Editing a nanobody against the nitrite reductase small subunit NirD

The target, NirD from Pseudomonadota: MDKMTNWTDICDVNDILPNSGRAALYGGEQVAIFRITRNGKDAYFAVGNYDPCSGANVMSRGIVGNIGDKTVVASPVYKQHFCLDTGECLEEGQNLKTWPVRVEGDRVLLTS

The starting nanobody, numbered sequentially like the target: QVQLQESGGGLVQPGGSLRLSCAASGFTFSDSDMSWVRQAPGEGREWVSYINSSGSLIYYARSVKGRFTIARDNVKNTLYLLMDSLKSDDTAVYYCARYELNLETKTFELHWGQGTQVTVSS

A model of the two together, with the target as the first chain:
């Protein structure tokens, strides 16, 4: 898998504030990349920046949090909650697309 | 002191109805978004329904949509869940949950009540 997968260098890890998202372009799509910081450790997730409820590219500005054991981002407009790992909308609505994310050194990488 | 007190649970037959209430105190209820969450035996907590502070936005999990109704009374500081057409799969402890912003982490977290048991059994 890893040797045959093309990973694209997107940004520095510090371009994304802890527990926040940042928009990036990848493959012609706007992708919201989230840095989730817990107990001094980071995890990174990538979802579509397009919020299907509001019709705008705004998911990177959503507030992150937890509902049960799921880490989610809330739509900044309509407060729908999307799982960061799967893109699943917990409420009624369309799910977000997700991308695999990897960190190598200080670089955040995406693939398709 | 934030307190959420759920009530109205009980034993009910399949197809029956229950009305849950959650009395809220220790915070400005009318400024808070709220949810109902449930936990079946041996399972994690499952989100059930959400209502924003004004009541203008309401969402339901797919498993309960069309059967459950969330409502709030901002004068009485009370959250409600009307449950109709109950199924055995609805058996769970039901929790009232308040969305709280954690200023240190800049994330939201849910504050839970103690829960009320709903058992759907013939």
């Amino acid at each position: 898998m890893d040797k045959m997968t093309n990973w694209t260098d997107i940004c520095d890890v510090n371009d994304i504030l802890p527990n926040s998202g940042r928009a990036a372009l990848y493959g012609g799509e706007q992708v919201a990349i989230f840095r989730i910081t817990r107990n001094g450790k980071d995890a990174y997730f990538a979802v579509g920046n397009y919020d299907p409820c509001s019709g705008a590219n705004v998911m990177s500005r959503g507030i992150v949090g937890n509902i049960g054991d799921k880490t989610v981002v809330a739509s900044p407009v309509y407060k729908q909650h999307f799982c960061l790992d799967t893109g699943e909308c917990l409420e009624e609505g369309q799910n977000l697309k997700t991308w695999p994310v990897r960190v190598e050194g200080d670089r955040v990488l995406l693939t398709s | 002191q934030v307190q959420l007190q759920e009530s109205g649970g009980g034993l009910v037959q399949p197809g029956g109805s229950l009305r849950l209430s959650c009395a809220a105190s220790g915070f400005t209820f009318s400024d808070s978004d709220m949810s109902w969450v449930r936990q079946a035996p041996g399972e994690g907590r499952e989100w059930v329904s959400y209502i924003n502070s004004s009541g203008s936005l309401i969402y339901y999990a797919r498993s309960v949509k069309g059967r459950f109704t969330i409502a709030r009374d901002n004068v009485k500081n009370t959250l409600y869940l009307l449950m109709d057409s109950l199924k055995s799969d609805d058996t769970a402890v039901y929790y009232c949950a308040r969305y709280e912003l954690n200023l240190e982490t800049k994330t939201f977290e849910l504050h839970w009540g103690q829960g009320t048991q709903v058992t759907v059994s013939s």

Nothing here was measured; all structures and outcomes were computed predictions.

1. The first mutant carried Y99S in the binder's CDR3, where the tyrosine had only grazed target residues I67 and H81. Swapping in serine was predicted to leave the nanobody a much weaker binder, so the starting design remained the running best. The mutant could not be placed on the target with confidence. The ring may have mattered more than its light contacts suggested, perhaps by supporting the shape of CDR3.

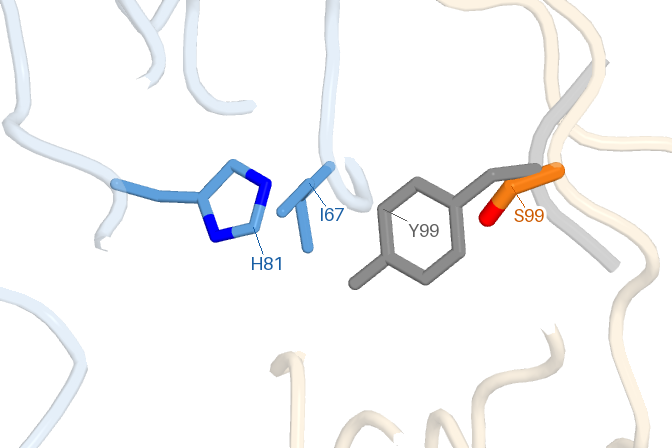
Y99S is shown with the old side chain in gray, the new one in orange, and target residues I67 and H81 in blue. The close-ups each come from a single predicted structure, whose polar contacts are dashed; the text goes by what most predictions agree on, which may be fewer bonds.

2. D33L replaced a CDR1 aspartate that had no consistent contact with the target. The edit was likely a setback for predicted binding and was dropped. No reliable bound arrangement emerged, and the contacts did not explain why. Target K79 lay nearby, however, so an acidic side chain may have suited this spot better than a hydrophobic one.

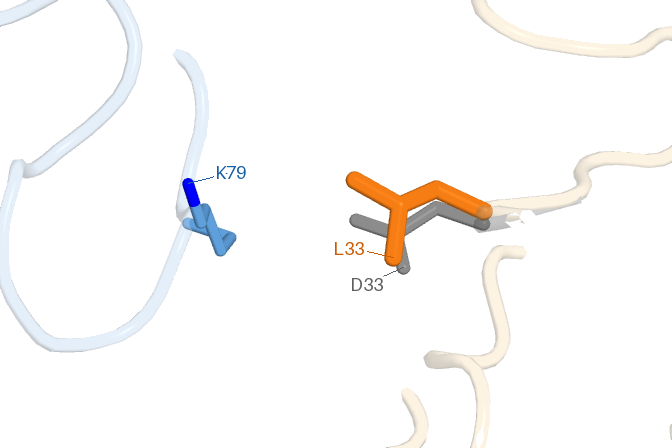
D33L is overlaid on the earlier design's pose, beside target K79.

3. L101E and K106R were made together in CDR3. Binder L101 had no steady partner, while K106 brushed target N19, I63 and V64. The pair was expected to strengthen the complex, and this mutant became the running best. E101 now lightly touched target I63, and R106 lightly touched N19 and I63. Such faint contacts did not account for the gain, and neither edit could be credited separately.

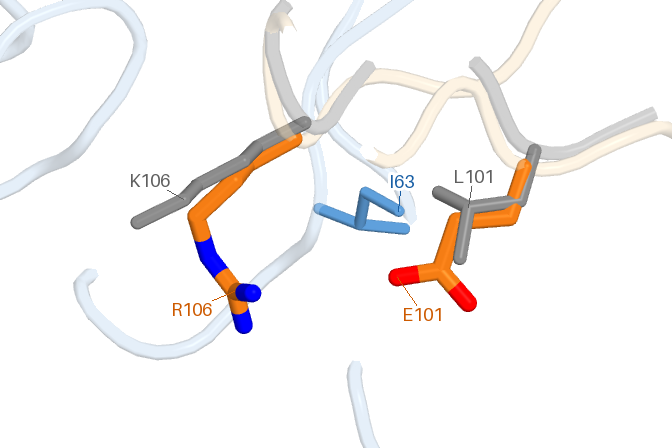
K106R and L101E are shown with target I63.

4. The next mutant combined L57Y in CDR2 with F108W in CDR3. Binder L57 had rested against target Y78. Binder F108 had nestled among target I63, V64, G65, I67, V72 and H81, with a hydrogen bond between its backbone and that of V64. Relative to the running best, predicted binding deteriorated sharply, and both edits were discarded. No dependable complex was obtained. Tryptophan may have been too bulky for the phenylalanine's site, although L57Y could also have been responsible.

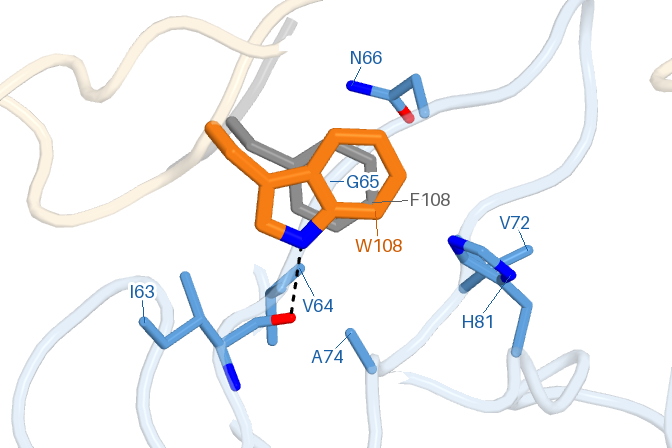
F108W is shown among target I63, V64, G65, N66, V72, A74 and H81.

5. L57D and F108T put small polar side chains at the same positions, replacing the leucine against target Y78 and the phenylalanine in the largely hydrophobic patch around target V64. The modeling suggested that the pair greatly loosened binding, and the running best was kept. The mutant's placement was uncertain. Loss of nonpolar packing was a plausible cause, but the damage could not be divided between the edits.

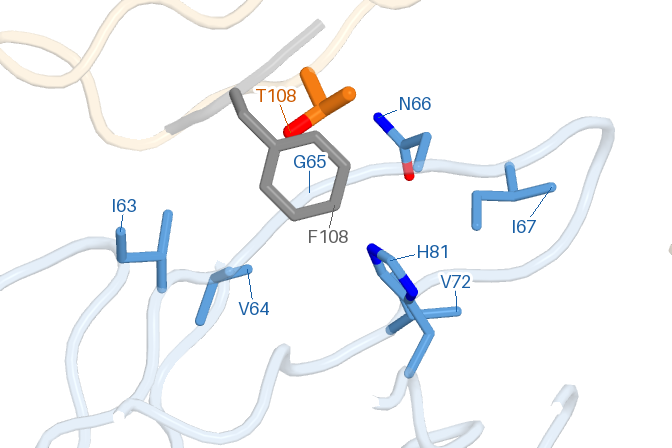
F108T is shown among target I63, V64, G65, N66, I67, V72 and H81.

6. R106F exchanged the recently acquired CDR3 arginine, which skimmed target N19 and I63, for an aromatic residue. Under this edit, computed affinity moved steeply downward, so arginine stayed. No convincing binding mode was found. Because both lysine and arginine had been compatible with the complex, the position may have favored a flexible, positively charged side chain.

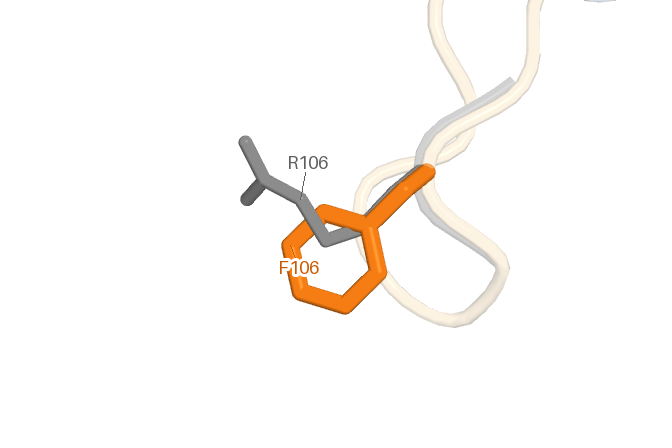
R106F is shown with no target residue close enough to be drawn.

7. T107N altered a CDR3 threonine that lay against target N19 and V64. Swapping in asparagine was predicted to make a far weaker binder, and the edit was not kept. The mutant had no trustworthy position on the target. Both side chains are polar, but threonine branches close to the backbone and bears a methyl group, features that may have helped shape the loop next to binder F108.

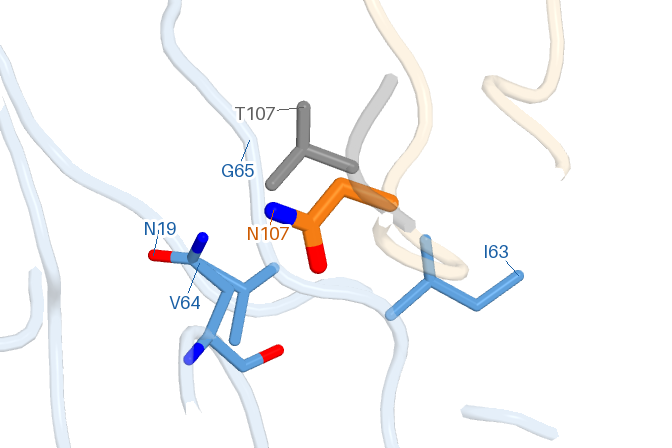
T107N is shown with target N19, I63, V64 and G65.

8. T105S removed a methyl group from another CDR3 threonine, whose backbone had formed a hydrogen bond to target N19. The edit was likely a wash for predicted binding, and the running best stood. S105 only grazed N19, without the hydrogen bond. Neither that bond nor the methyl group therefore seemed to contribute much.

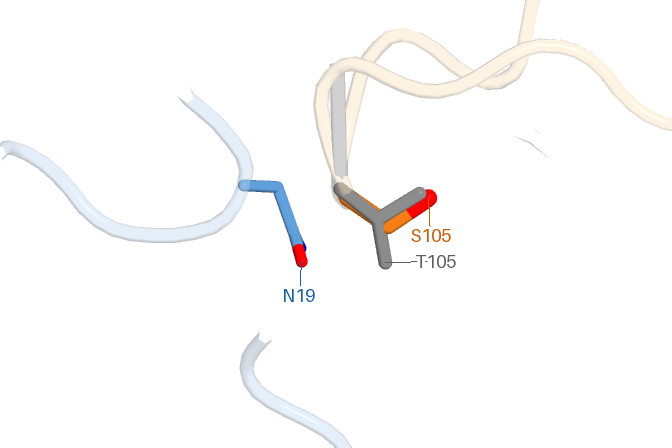
T105S is shown beside target N19.

9. Y99A returned to the CDR3 tyrosine, which in the running best was packed against target H81. Alanine was expected to weaken the complex severely, so tyrosine was retained. As with serine, no bound structure could be assigned confidently. A small polar residue and a small nonpolar one had now fared alike, suggesting that the problem was the loss of tyrosine's large side chain.

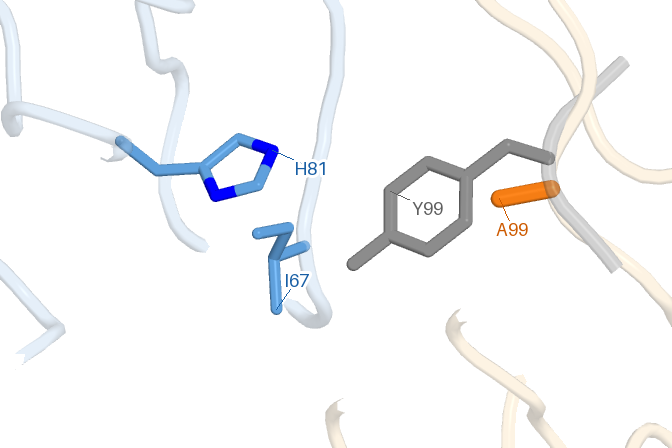
Y99A is shown with target I67 and H81.

10. E109V replaced a CDR3 glutamate that made no lasting contact with the target. Relative to the running best, predicted binding improved, and the edit was carried forward with L101E and K106R. V109 made no lasting contact either, but the interface shifted elsewhere. Binder D33 and E101 gained salt bridges to target K79, and binder R106 settled against target R61. Meanwhile, binder T105 lost its backbone hydrogen bond to target N19, and binder T107 eased away from target N19 and V64. Valine probably acted indirectly, perhaps because its preference for an extended backbone adjusted the loop.

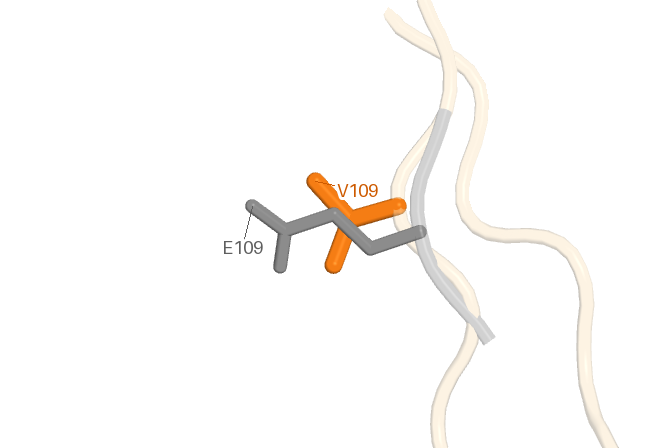
E109V is shown with no target residue near enough to appear.

11. Y59A in CDR2 was paired with T107N. Binder Y59 had hydrogen-bonded to the backbone of target Y78 and leaned on Q80 and E91, while binder T107 now only brushed target N19, I63 and V64. The modeling suggested much looser binding than in the running best, and neither edit was adopted. The new contacts could not be established. Since T107N alone had been very damaging in an earlier background, this mutant revealed little about alanine at position 59.

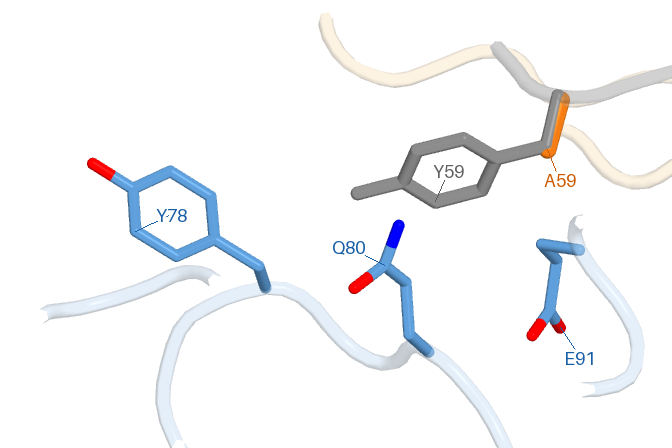
Y59A is overlaid on the earlier design's pose, with target Y78, Q80 and E91.

12. S32D in CDR1 and E100P in CDR3 changed binder residues that had no steady target partners. Under these edits, computed affinity fell a long way, and the running best was unchanged. The mutant found no well-defined place on the target, and lost side-chain contacts offered no explanation. Proline restricts the backbone and may have distorted CDR3, but the added charge at position 32 could not be ruled out.

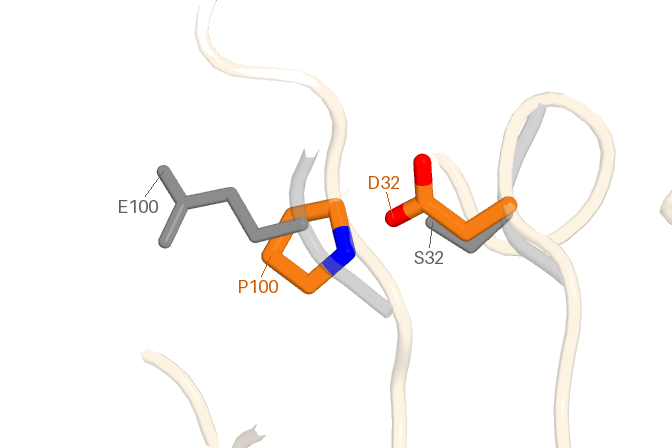
S32D and E100P are overlaid on the earlier design's pose, with no target residue close enough to be drawn.

13. L103E introduced a negative charge in place of a CDR3 leucine that had no regular contact with the target. Swapping in glutamate was predicted to leave an about equally good binder, and the edit was not carried forward. E103 also lacked a steady partner, although binder T107 regained its packing against target V64. Position 103 probably faced solvent, where either side chain could be accommodated.

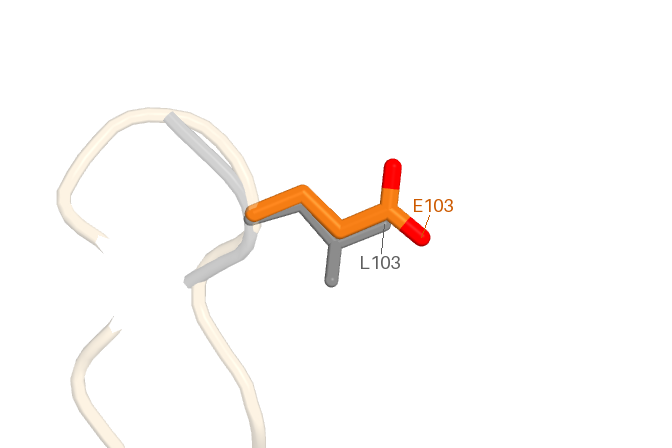
L103E is shown with no target residue within drawing range.

14. Y59F and T107L came together. The first removed the hydroxyl from the tyrosine that bonded to the backbone of target Y78 and lay against Q80 and E91; the second replaced the threonine that grazed target N19, I63 and V64. The pair was likely a major setback for predicted binding and was dropped. F59 packed against target Y78, Q80 and E91 without the hydrogen bond, and L107 against target N19, V64 and G65. Elsewhere, binder D33 lost its salt bridge to target K79, and binder R62 lost its salt bridge and backbone hydrogen bond to target E92. The added packing apparently did not offset the polar losses, though neither edit could be blamed alone.

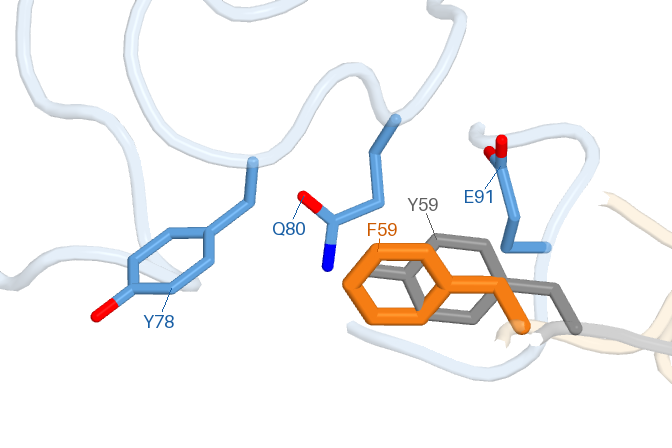
Y59F is shown with target Y78, Q80 and E91.

15. Y59T, made on its own, put a short polar side chain in place of the tyrosine that reached target Y78, Q80 and E91. The edit was expected to strengthen the complex greatly, and this mutant became the running best. T59 packed against target K79 and E91 and hydrogen-bonded to E91. In the binder's framework, W47 traded packing on target E91 for a hydrogen bond to it and gained contact with target H81. Binder R62 gained a hydrogen bond to the backbone of target C89 and lost its backbone bond to target E92. The salt bridge from binder D33 to target K79 also disappeared. The smaller residue may have let the framework seat better while supplying a hydroxyl suited to the target's carboxylate.

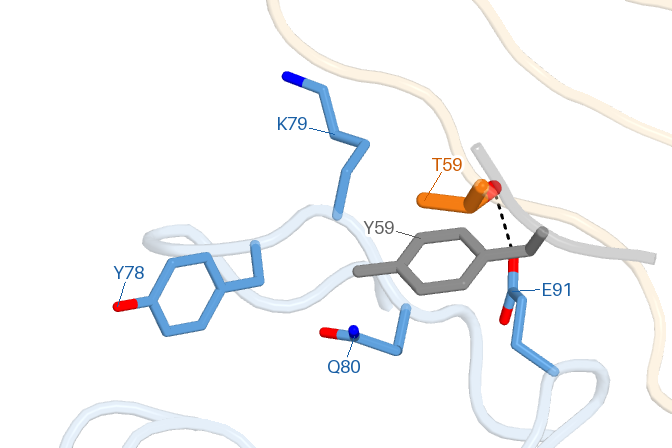
Y59T is shown with target Y78, K79, Q80 and E91.

16. F108H changed the CDR3 phenylalanine that sat against target I63, V64, G65, V72 and H81 and shared a backbone hydrogen bond with V64. Relative to the running best, predicted binding deteriorated drastically, so phenylalanine stayed. No credible bound arrangement remained. This edit isolated position 108, and suggested that a smaller, more polar ring was a poor match for the mostly nonpolar patch.

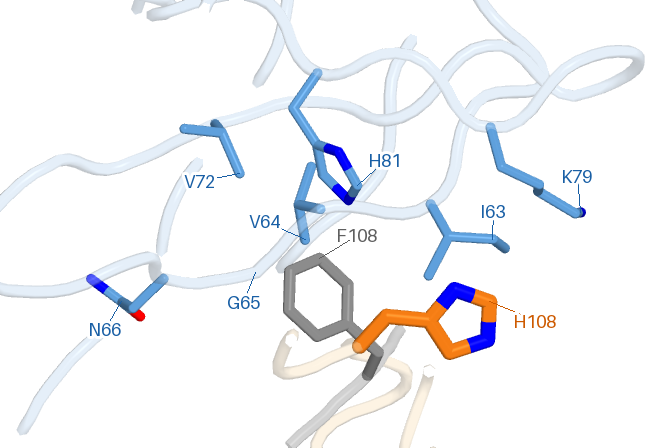
F108H is shown among target I63, V64, G65, N66, V72, K79 and H81.

The best design overall carried Y59T, L101E, K106R and E109V. It had a confidently modeled interface and was predicted to bind far better than the starting nanobody.

Its sequence: QVQLQESGGGLVQPGGSLRLSCAASGFTFSDSDMSWVRQAPGEGREWVSYINSSGSLITYARSVKGRFTIARDNVKNTLYLLMDSLKSDDTAVYYCARYEENLETRTFVLHWGQGTQVTVSS

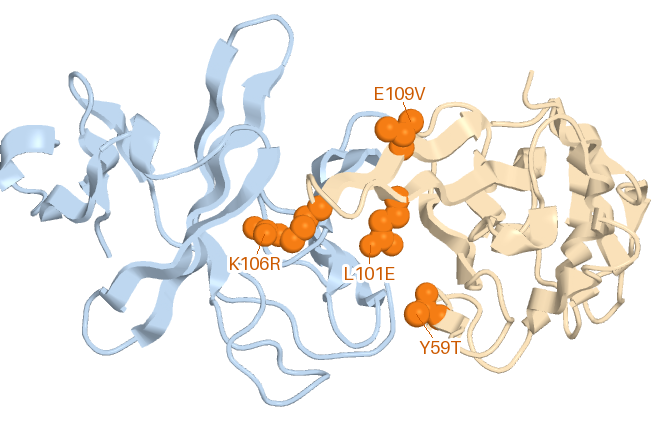
The whole final complex is shown with the target in pale blue, the binder in pale orange, and side chains that differ from the start as orange spheres.

Against NirD, the predictions favored a binder with aromatic anchors in CDR3: phenylalanine at 108 on the target patch of I63, V64, G65, V72 and H81, and tyrosine at 99, which ended up packed against and hydrogen-bonded to target H81. Around these they favored the jointly introduced glutamate at 101 and arginine at 106, the former pairing with target K79 and the latter bonding to the target backbone at R61 and V64. Valine at 109 seemed to help indirectly.

Outside CDR3, the predictions favored threonine at binder position 59, hydrogen-bonding to target E91 alongside binder W47. Binder Y50 and L57 covered target K79 and Y78, respectively, while binder R62 bonded to the target backbone from C89 to G93 and binder K65 paired with target E92. Of these positions, only 59 was edited alone.

The predictions tolerated serine at binder position 105 and glutamate at 103, without a gain. They argued against small residues at 99, histidine at 108, phenylalanine at 106, asparagine at 107 and leucine at 33. With less certainty, because other edits accompanied them, they also disfavored tryptophan or threonine at 108, leucine at 107 and proline at 100.